Design review of a minibinder against a bacterial DUF5615 domain-containing protein

Target sequence: MNFLVDVHLPITLSKFLSNQEGCIAIHVNQILQKWNTTDAEICKYADENDMVVITKDQDFKDSHFVNKTPKKIIRITLGNISNNDLVSVFMKNFFLILQMSSKEAFYLEIGKERITSIG

Starting binder sequence: QKFFYLDMSMKDFDELVEALREAYKEAKARGLSGLEQFSEVYKAFMRARGIEFEENDARNIAEAFEFSYFVRQ

Folding the sequences together gives this model.
């Protein structure tokens, strides 16, 4: 299972995910070059490489439902959270993420009050 | 209709995770695979809250839970 961690999330999360059996995680900073990377380029890269986009951004959520890209997305709406607490959230949710990863497309939102999985 | 949908409060989700952890501890103490037990815990939890689920999704959740080292800690 492959993950693409958006620039607004910590590299610590990508390192945690890469340590999981059968997982590869890339932070967007690891693929940034001399040029800016647009949301459209991120979506195309993720879908071509069968990667789950992890983001805080509503624009990726809107694109998933309207434009059908990125195919696989986890959206974090937890506000200000420490890196350790964010990793702990992914530890707790990892079994659900593994189950969802078998789908062709999905949306998972992890919020303060609710968790929502669609796909 | 093989659409998977889950929408619950974080409190309910935390309770589900804890129920699965307790089932894991019980299975491990007896030297048994917990897959059937995890599947039954998930289904019972969903039924108690009126949440529809597919049998295959319950099985996949149980397998993912047993595989996941992080939930069992």
């Amino acid at each position: 299972m492959n993950f693409l961690v958006d620039v607004h999330l910590p590299i610590t999360l990508s390192k945690f995910l890469s340590n999981q059996e059968g997982c590869i995680a890339i932070h967007v900073n690891q693929i940034l070059q001399k040029w800016n990377t647009t949301d459209a380029e991120i979506c195309k890269y993720a879908d071509e490489n069968d990667m789950v986009v992890i983001t805080k951004d509503q624009d990726f959520k809107d694109s998933h439902f309207v434009n059908k890209t990125p195919k696989k997305i986890i959206r974090i709406t937890l506000g200000n959270i420490s890196n350790n607490d964010l990793v702990s959230v992914f530890m707790k949710n990892f079994f659900l993420i593994l189950q969802m990863s078998s789908k062709e497309a999905f949306y998972l939102e992890i919020g303060k009050e609710r968790i929502t999985s669609i796909g | 209709q093989k659409f998977f949908y889950l929408d619950m409060s974080m409190k309910d989700f935390d309770e589900l995770v804890e129920a699965l952890r307790e089932a894991y501890k019980e299975a491990k103490a007896r030297g048994l695979s917990g897959l059937e037990q995890f599947s039954e815990v998930y289904k019972a939890f969903m039924r108690a809250r009126g949440i529809e689920f597919e049998e295959n999704d319950a099985r996949n959740i149980a397998e993912a839970f047993e595989f996941s080292y992080f939930v069992r800690q």

Every structure and binding outcome here comes from computation, not from experimental measurement.

Mutant 1. D to Q at position 7 and F to M at position 13, applied to the starting binder, yield a far looser predicted binder. In the template, meaning the best design so far, D7 forms a salt bridge with target R114 and a hydrogen bond with target T116. Binder F13, on the first helix, nestles against target K92, N93, F95, L96 and I115. The mutant cannot be placed reliably, and either the lost charge or the lost ring could be responsible.

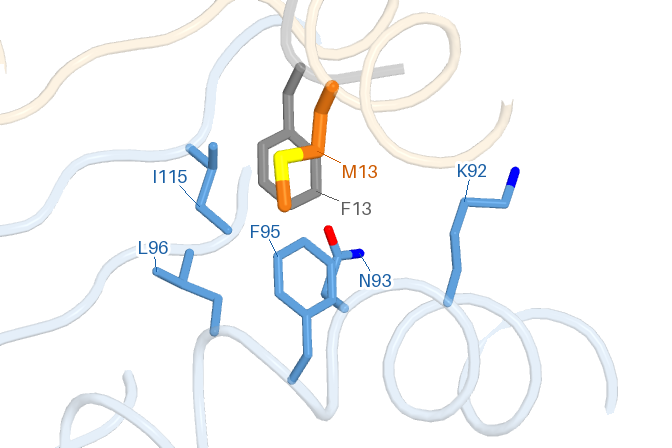
F to M at binder position 13, with the old side chain in gray, the new one in orange, and target K92, N93, F95, L96 and I115 in blue. In every panel, a dashed line is a polar contact in that particular model; a bond that most other predictions lack is treated as absent in the text.

Mutant 2. Computed against the template, I to A at position 61, F to L at position 70 and V to N at position 71 are negative for binding. On the binder's third helix, I61 reaches target F95 and Q99, whereas alanine here keeps only F95. Binder positions 70 and 71 make little or no contact before or after. The binder's F3, F4 and D7 also lose some packing, so the cost may be spread across the interface.

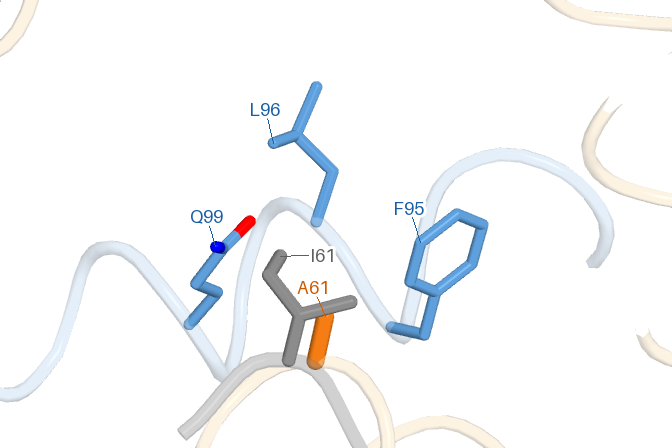
I to A at binder position 61, beside target F95, L96 and Q99.

Mutant 3. The mutations are D to I at position 7 and F to S at position 13, and predicted affinity worsens sharply. No trustworthy bound arrangement emerges. Isoleucine cannot reproduce the polar bonds to target R114 and T116, and serine offers little to cover target F95, L96 and I115. Both are plausible causes.

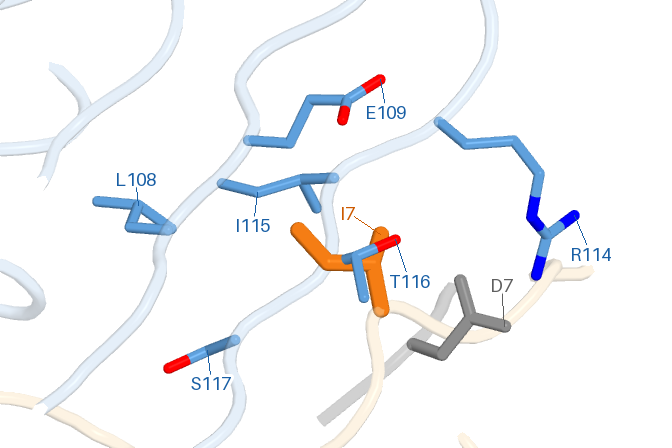
D to I at binder position 7, overlaid on the template's pose near target R114, I115, T116 and S117.

Mutant 4. With L to F at position 6 and F to D at position 65 installed, the binder is expected to prove far inferior. Template L6 pairs with target S117 through the backbone, and template F65 rests against target F95. The mutant's placement is uncertain. A carboxylate beside that aromatic ring is probably unfavorable, though extra bulk on the binder's strand may also interfere.

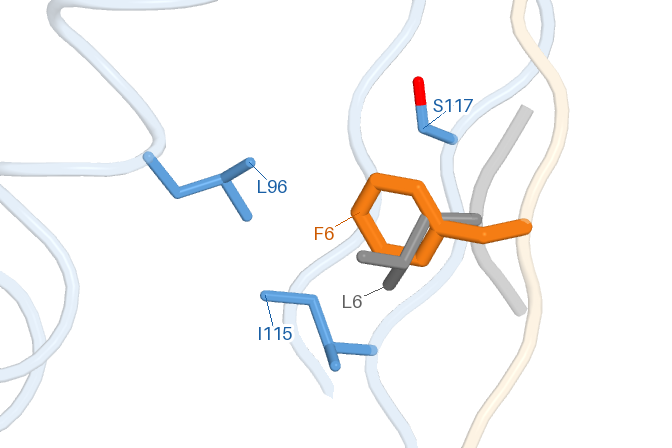
L to F at binder position 6, with target L96, I115 and S117.

Mutant 5. Next to the template, the mutant with S to T at position 9 and I to Y at position 61 is predicted to bind worse. Binder position 9 only grazes target E113 and R114 with either side chain. Binder Y61 keeps target F95 and Q99 and adds L96, so lost contacts do not explain the decline. The larger ring may simply fit less comfortably.

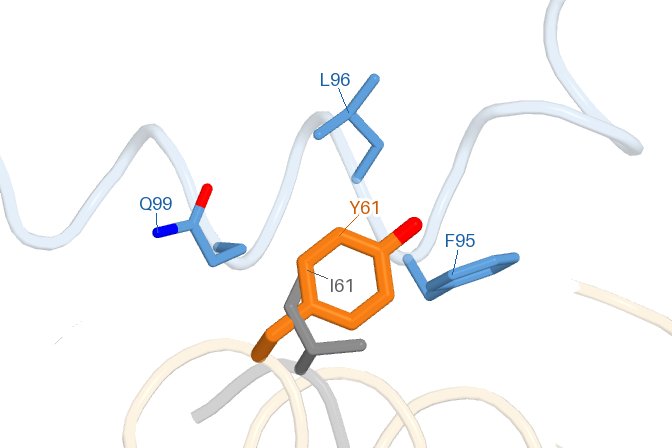
I to Y at binder position 61, beside target F95, L96 and Q99.

Mutant 6. F to E at position 3 and F to Q at position 67 yield a binder predicted to be about equivalent to the template, and neither is kept. Binder F3 lies against target I118 and G119, which glutamate merely brushes. Binder position 67 trades packing against target E21 for a faint contact with target L98. Neither ring appears essential.

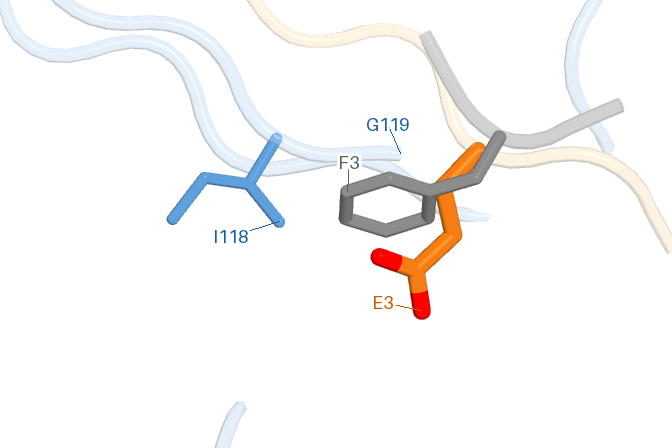
F to E at binder position 3, next to target I118 and G119.

Mutant 7. Computed against the template, D to Q at position 7 and D to L at position 14 are strongly negative for binding. The two template aspartates form salt bridges with target R114 and K92, respectively. Both replacements are neutral, and the mutant has no dependable binding position. This suggests that matching the target's positive charges matters, without showing which pair matters more.

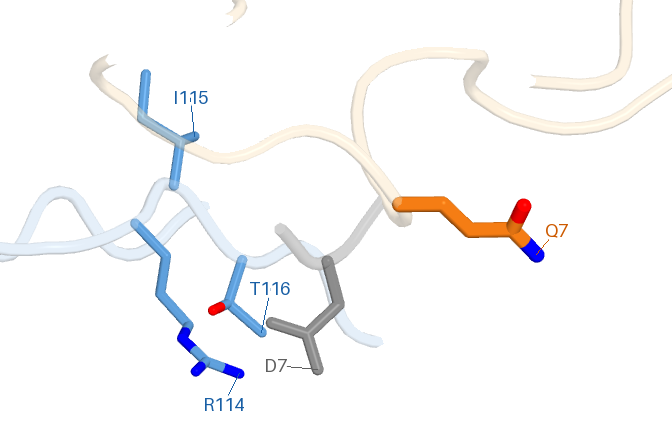
D to Q at binder position 7, with target R114, I115 and T116.

Mutant 8. The mutations are D to S at position 57, I to A at position 61 and V to L at position 71, and predicted affinity worsens. Binder A61 now only skims target F95 and Q99, L71 picks up target E21, and position 57 stays marginal. Elsewhere, binder F4 and D14 gain packing while F3 and V17 lose some. Thinner coverage of target F95 and Q99 may contribute, but no mutation is isolated.

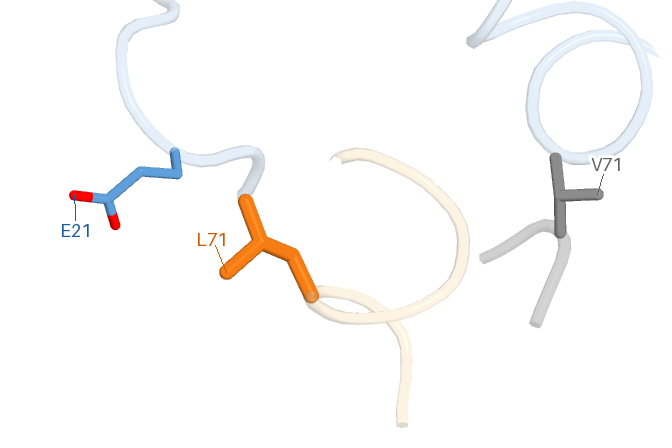
V to L at binder position 71 near target E21, with the old binder overlaid on the new pose.

Mutant 9. With D to M at position 7, F to L at position 13 and F to Y at position 65 installed, the binder is expected to prove far inferior. The complex is too uncertain for new contacts to be read. Methionine cannot form the salt bridge to target R114, leucine lacks the flat face that met target F95 and L96, and tyrosine adds a hydroxyl to another ring touching target F95. Any of these could contribute.

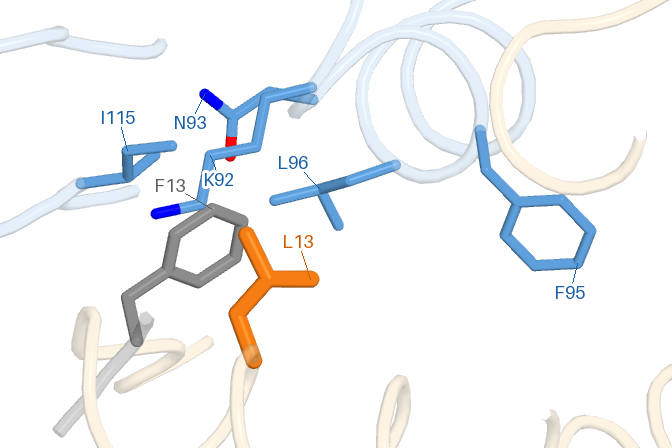
F to L at binder position 13, among target K92, N93, F95, L96 and I115.

Mutant 10. Next to the template, the mutant with D to S at position 7 and D to Y at position 14 is predicted to bind worse. Binder S7 hydrogen bonds to target R114 and T116, and binder Y14 leans on target K92, which binder V17 no longer covers. Both salt bridges are gone, yet the decline is milder than in mutant 7. Hydrogen bonds and packing seem to replace the charge pairs in part.

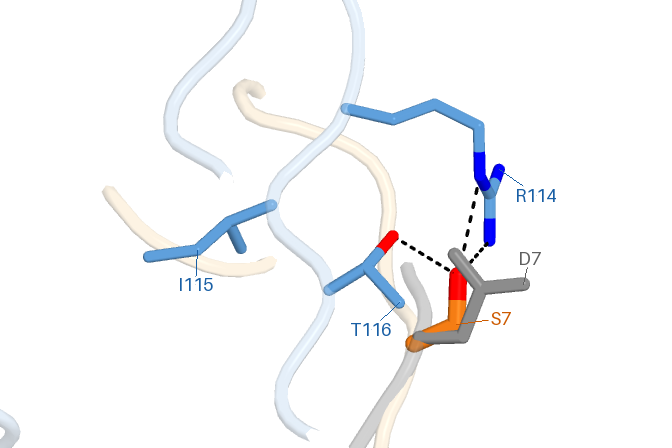
D to S at binder position 7, with target R114, I115 and T116.

Mutant 11. F to L at position 4, M to R at position 10 and I to H at position 61 yield a far looser predicted binder. In the template, F4 covers target L96, M100 and S117, M10 meets target E113 and I115, and I61 meets target F95 and Q99. No reliable complex results. Shrinking one hydrophobic side chain and making two others polar plausibly undermines this packing.

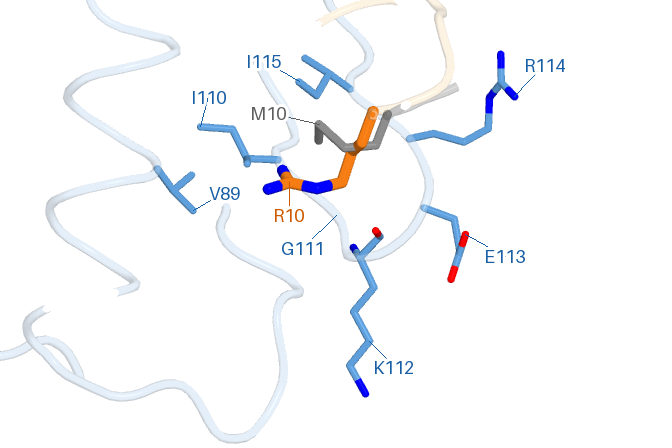
M to R at binder position 10, near target K112, E113, R114 and I115.

Mutant 12. Computed against the template, L to A at position 6, F to I at position 13 and L to Q at position 20 are strongly negative for binding. Template F13 and L20 both touch target F95, and the mutant's contacts cannot be assigned with confidence. Alanine could still make the backbone bond to target S117, so the likelier problem is lost hydrophobic bulk, at the interface or within the binder.

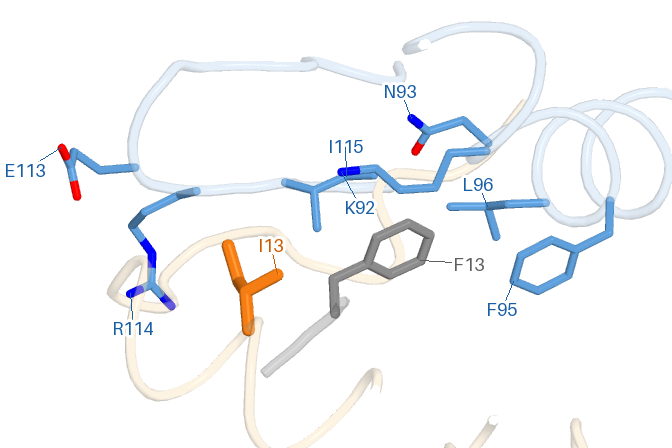
F to I at binder position 13, overlaid on the template's pose near target N93, F95, L96 and I115.

Mutant 13. The mutations are Y to A at position 5, D to W at position 7 and S to Y at position 9, and predicted affinity falls steeply. These alternating positions on the binder's strand face target I118, T116 and R114, with S9 making only slight contact. The mutant has no settled placement. Removing one ring and the charge while adding two bulky rings may disrupt the pairing of the binder and target strands.

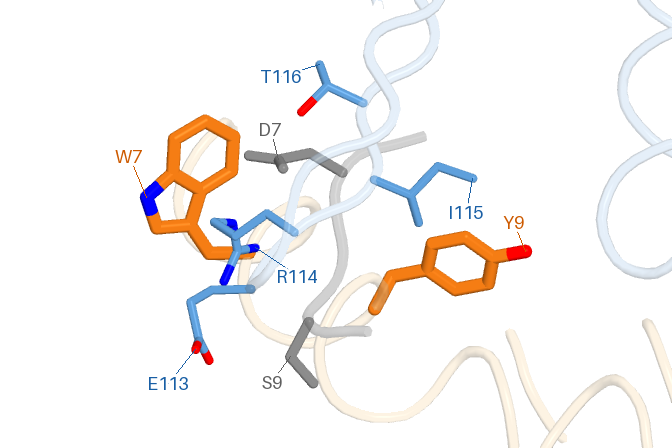
D to W at binder position 7 and S to Y at position 9, overlaid on the template's pose beside target E113, R114, I115 and T116.

Mutant 14. With A to W at position 64 and F to L at position 70 installed, the binder is expected to prove far inferior. Template A64 sits close against target F95 and L98, while F70 has no stable target contact. This mutant cannot be positioned with confidence, whereas mutant 2, which also carries L70, can. That points to tryptophan being too large for the space.

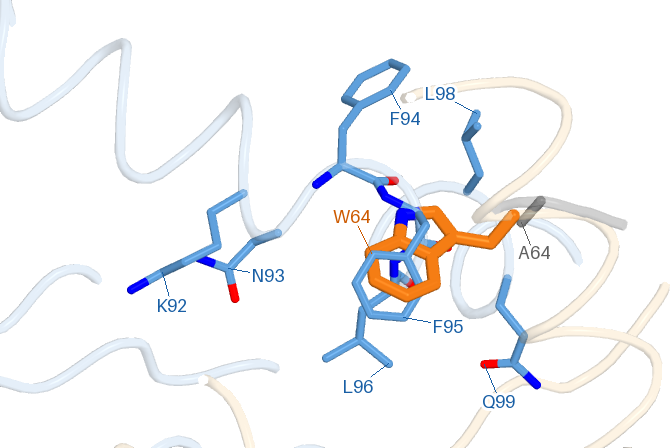
A to W at binder position 64, overlaid on the template's pose near target F94, F95, L98 and Q99.

Mutant 15. Next to the template, the mutant with E to T at position 54 and F to M at position 67 is predicted to bind better, and it becomes the new template. Binder position 54 lies in a loop and has no lasting target contact in either form. Binder M67 gives up the ring's contact with target E21 and lightly brushes target L98. These contacts do not explain the gain.

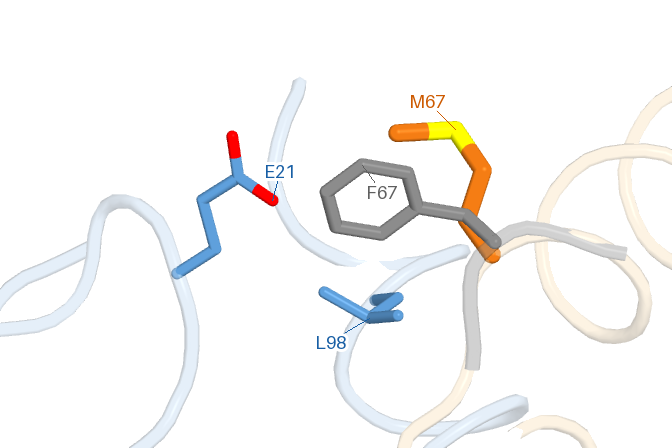
F to M at binder position 67, with target E21 and L98.

Mutant 16. K to Y at position 2, I to L at position 61 and F to Y at position 65, applied to the new template, yield a looser predicted binder. Binder Y2 exchanges a backbone hydrogen bond to target K103 for a hydrogen bond to target H64 and packing against target H64, A105, I118 and G119. Binder positions 61 and 65 keep their partners. However, binder F3 loses target I118 and binder A64 loses target F95, so gains at the edge may not repay a disturbed fit elsewhere.

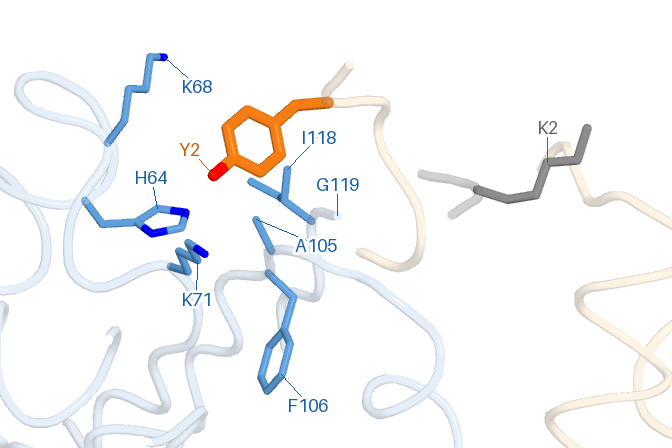
K to Y at binder position 2 near target H64, A105, I118 and G119, with the old binder overlaid on the new pose.

Mutant 17. Computed against the template, F to Y at position 13, I to A at position 61 and Y to L at position 69 are positive for binding, and all three are carried forward. Binder Y13 keeps a ring against target N93, F95, L96 and I115, though it leaves K92. Binder A61 holds both target F95 and Q99 here, and position 69 still makes no steady contact. Binder L16 gains target F95, L6 takes over target L96 from F4, and F4 reaches target K103, while binder K2 and F3 each lose a contact. Since A61 also appears in the poorer mutants 2 and 8, its effect may depend on the surrounding residues, and no single mutation can take the credit.

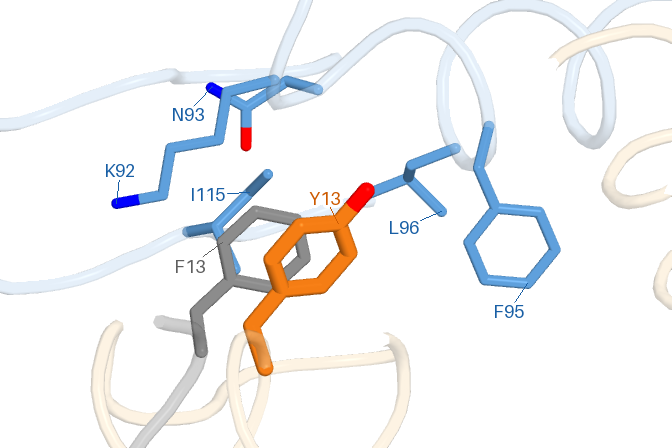
F to Y at binder position 13, among target K92, N93, F95, L96 and I115.

Mutant 18. The mutations are D to S at position 57, F to M at position 70 and V to L at position 71, and predicted affinity worsens greatly. In the current template, D57 forms a salt bridge with target K103, and V71 fits against target F16, M91 and F94. Serine loses the bridge, leucine meets target E21 and F94 instead, and position 70 contributes little either way. Binder L16 also loses target F95, and binder Q73 loses target M91. The missing charge pair and the rearranged tail are both likely costs.

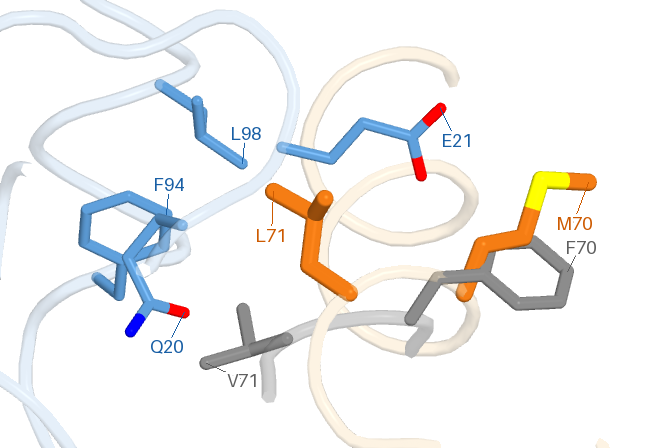
V to L at binder position 71 and F to M at position 70 near target Q20, E21, F94 and L98, with the old binder overlaid on the new pose.

The best design overall is mutant 17, which has a confidently modelled interface and is predicted to bind far better than the start. It carries Y13, A61 and L69, along with T54 and M67 from mutant 15.

Final binder sequence: QKFFYLDMSMKDYDELVEALREAYKEAKARGLSGLEQFSEVYKAFMRARGIEFTENDARNAAEAFEMSLFVRQ

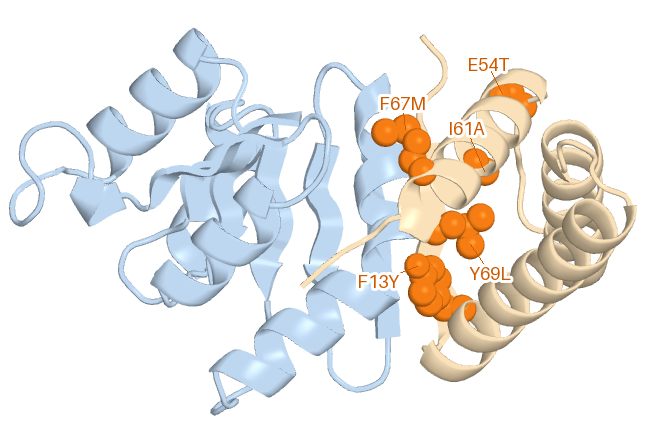
The whole final complex, with the target in pale blue, the binder in pale orange and the side chains that differ from the start as orange spheres.

The predictions favor a binder that pairs with the edge of the target's last strand, through backbone hydrogen bonds from binder positions 4, 6, 8 and 10 to target G119, S117, I115 and E113. Hydrophobic side chains at binder positions 4, 6 and 10 add packing alongside. They also favor acidic residues at binder positions 7, 14 and 57, opposite target R114, K92 and K103. Every mutant lacking D7 fares worse, although each carries other mutations too.

The hydrophobic center is target F95, surrounded in the final model by binder Y13, L16, L20, A61, A64, F65 and S68. The favored pattern is an aromatic ring at position 13, nonpolar residues at 20 and 65, a small residue at 64 and, in the final setting, alanine at 61 and valine at 71. Binder positions 3 and 67 appear more tolerant. The predictions argue against removing the salt bridges, putting large rings at positions 7, 61 or 64, or introducing charge beside target F95, and added contacts at the rim do not by themselves signal better predicted binding.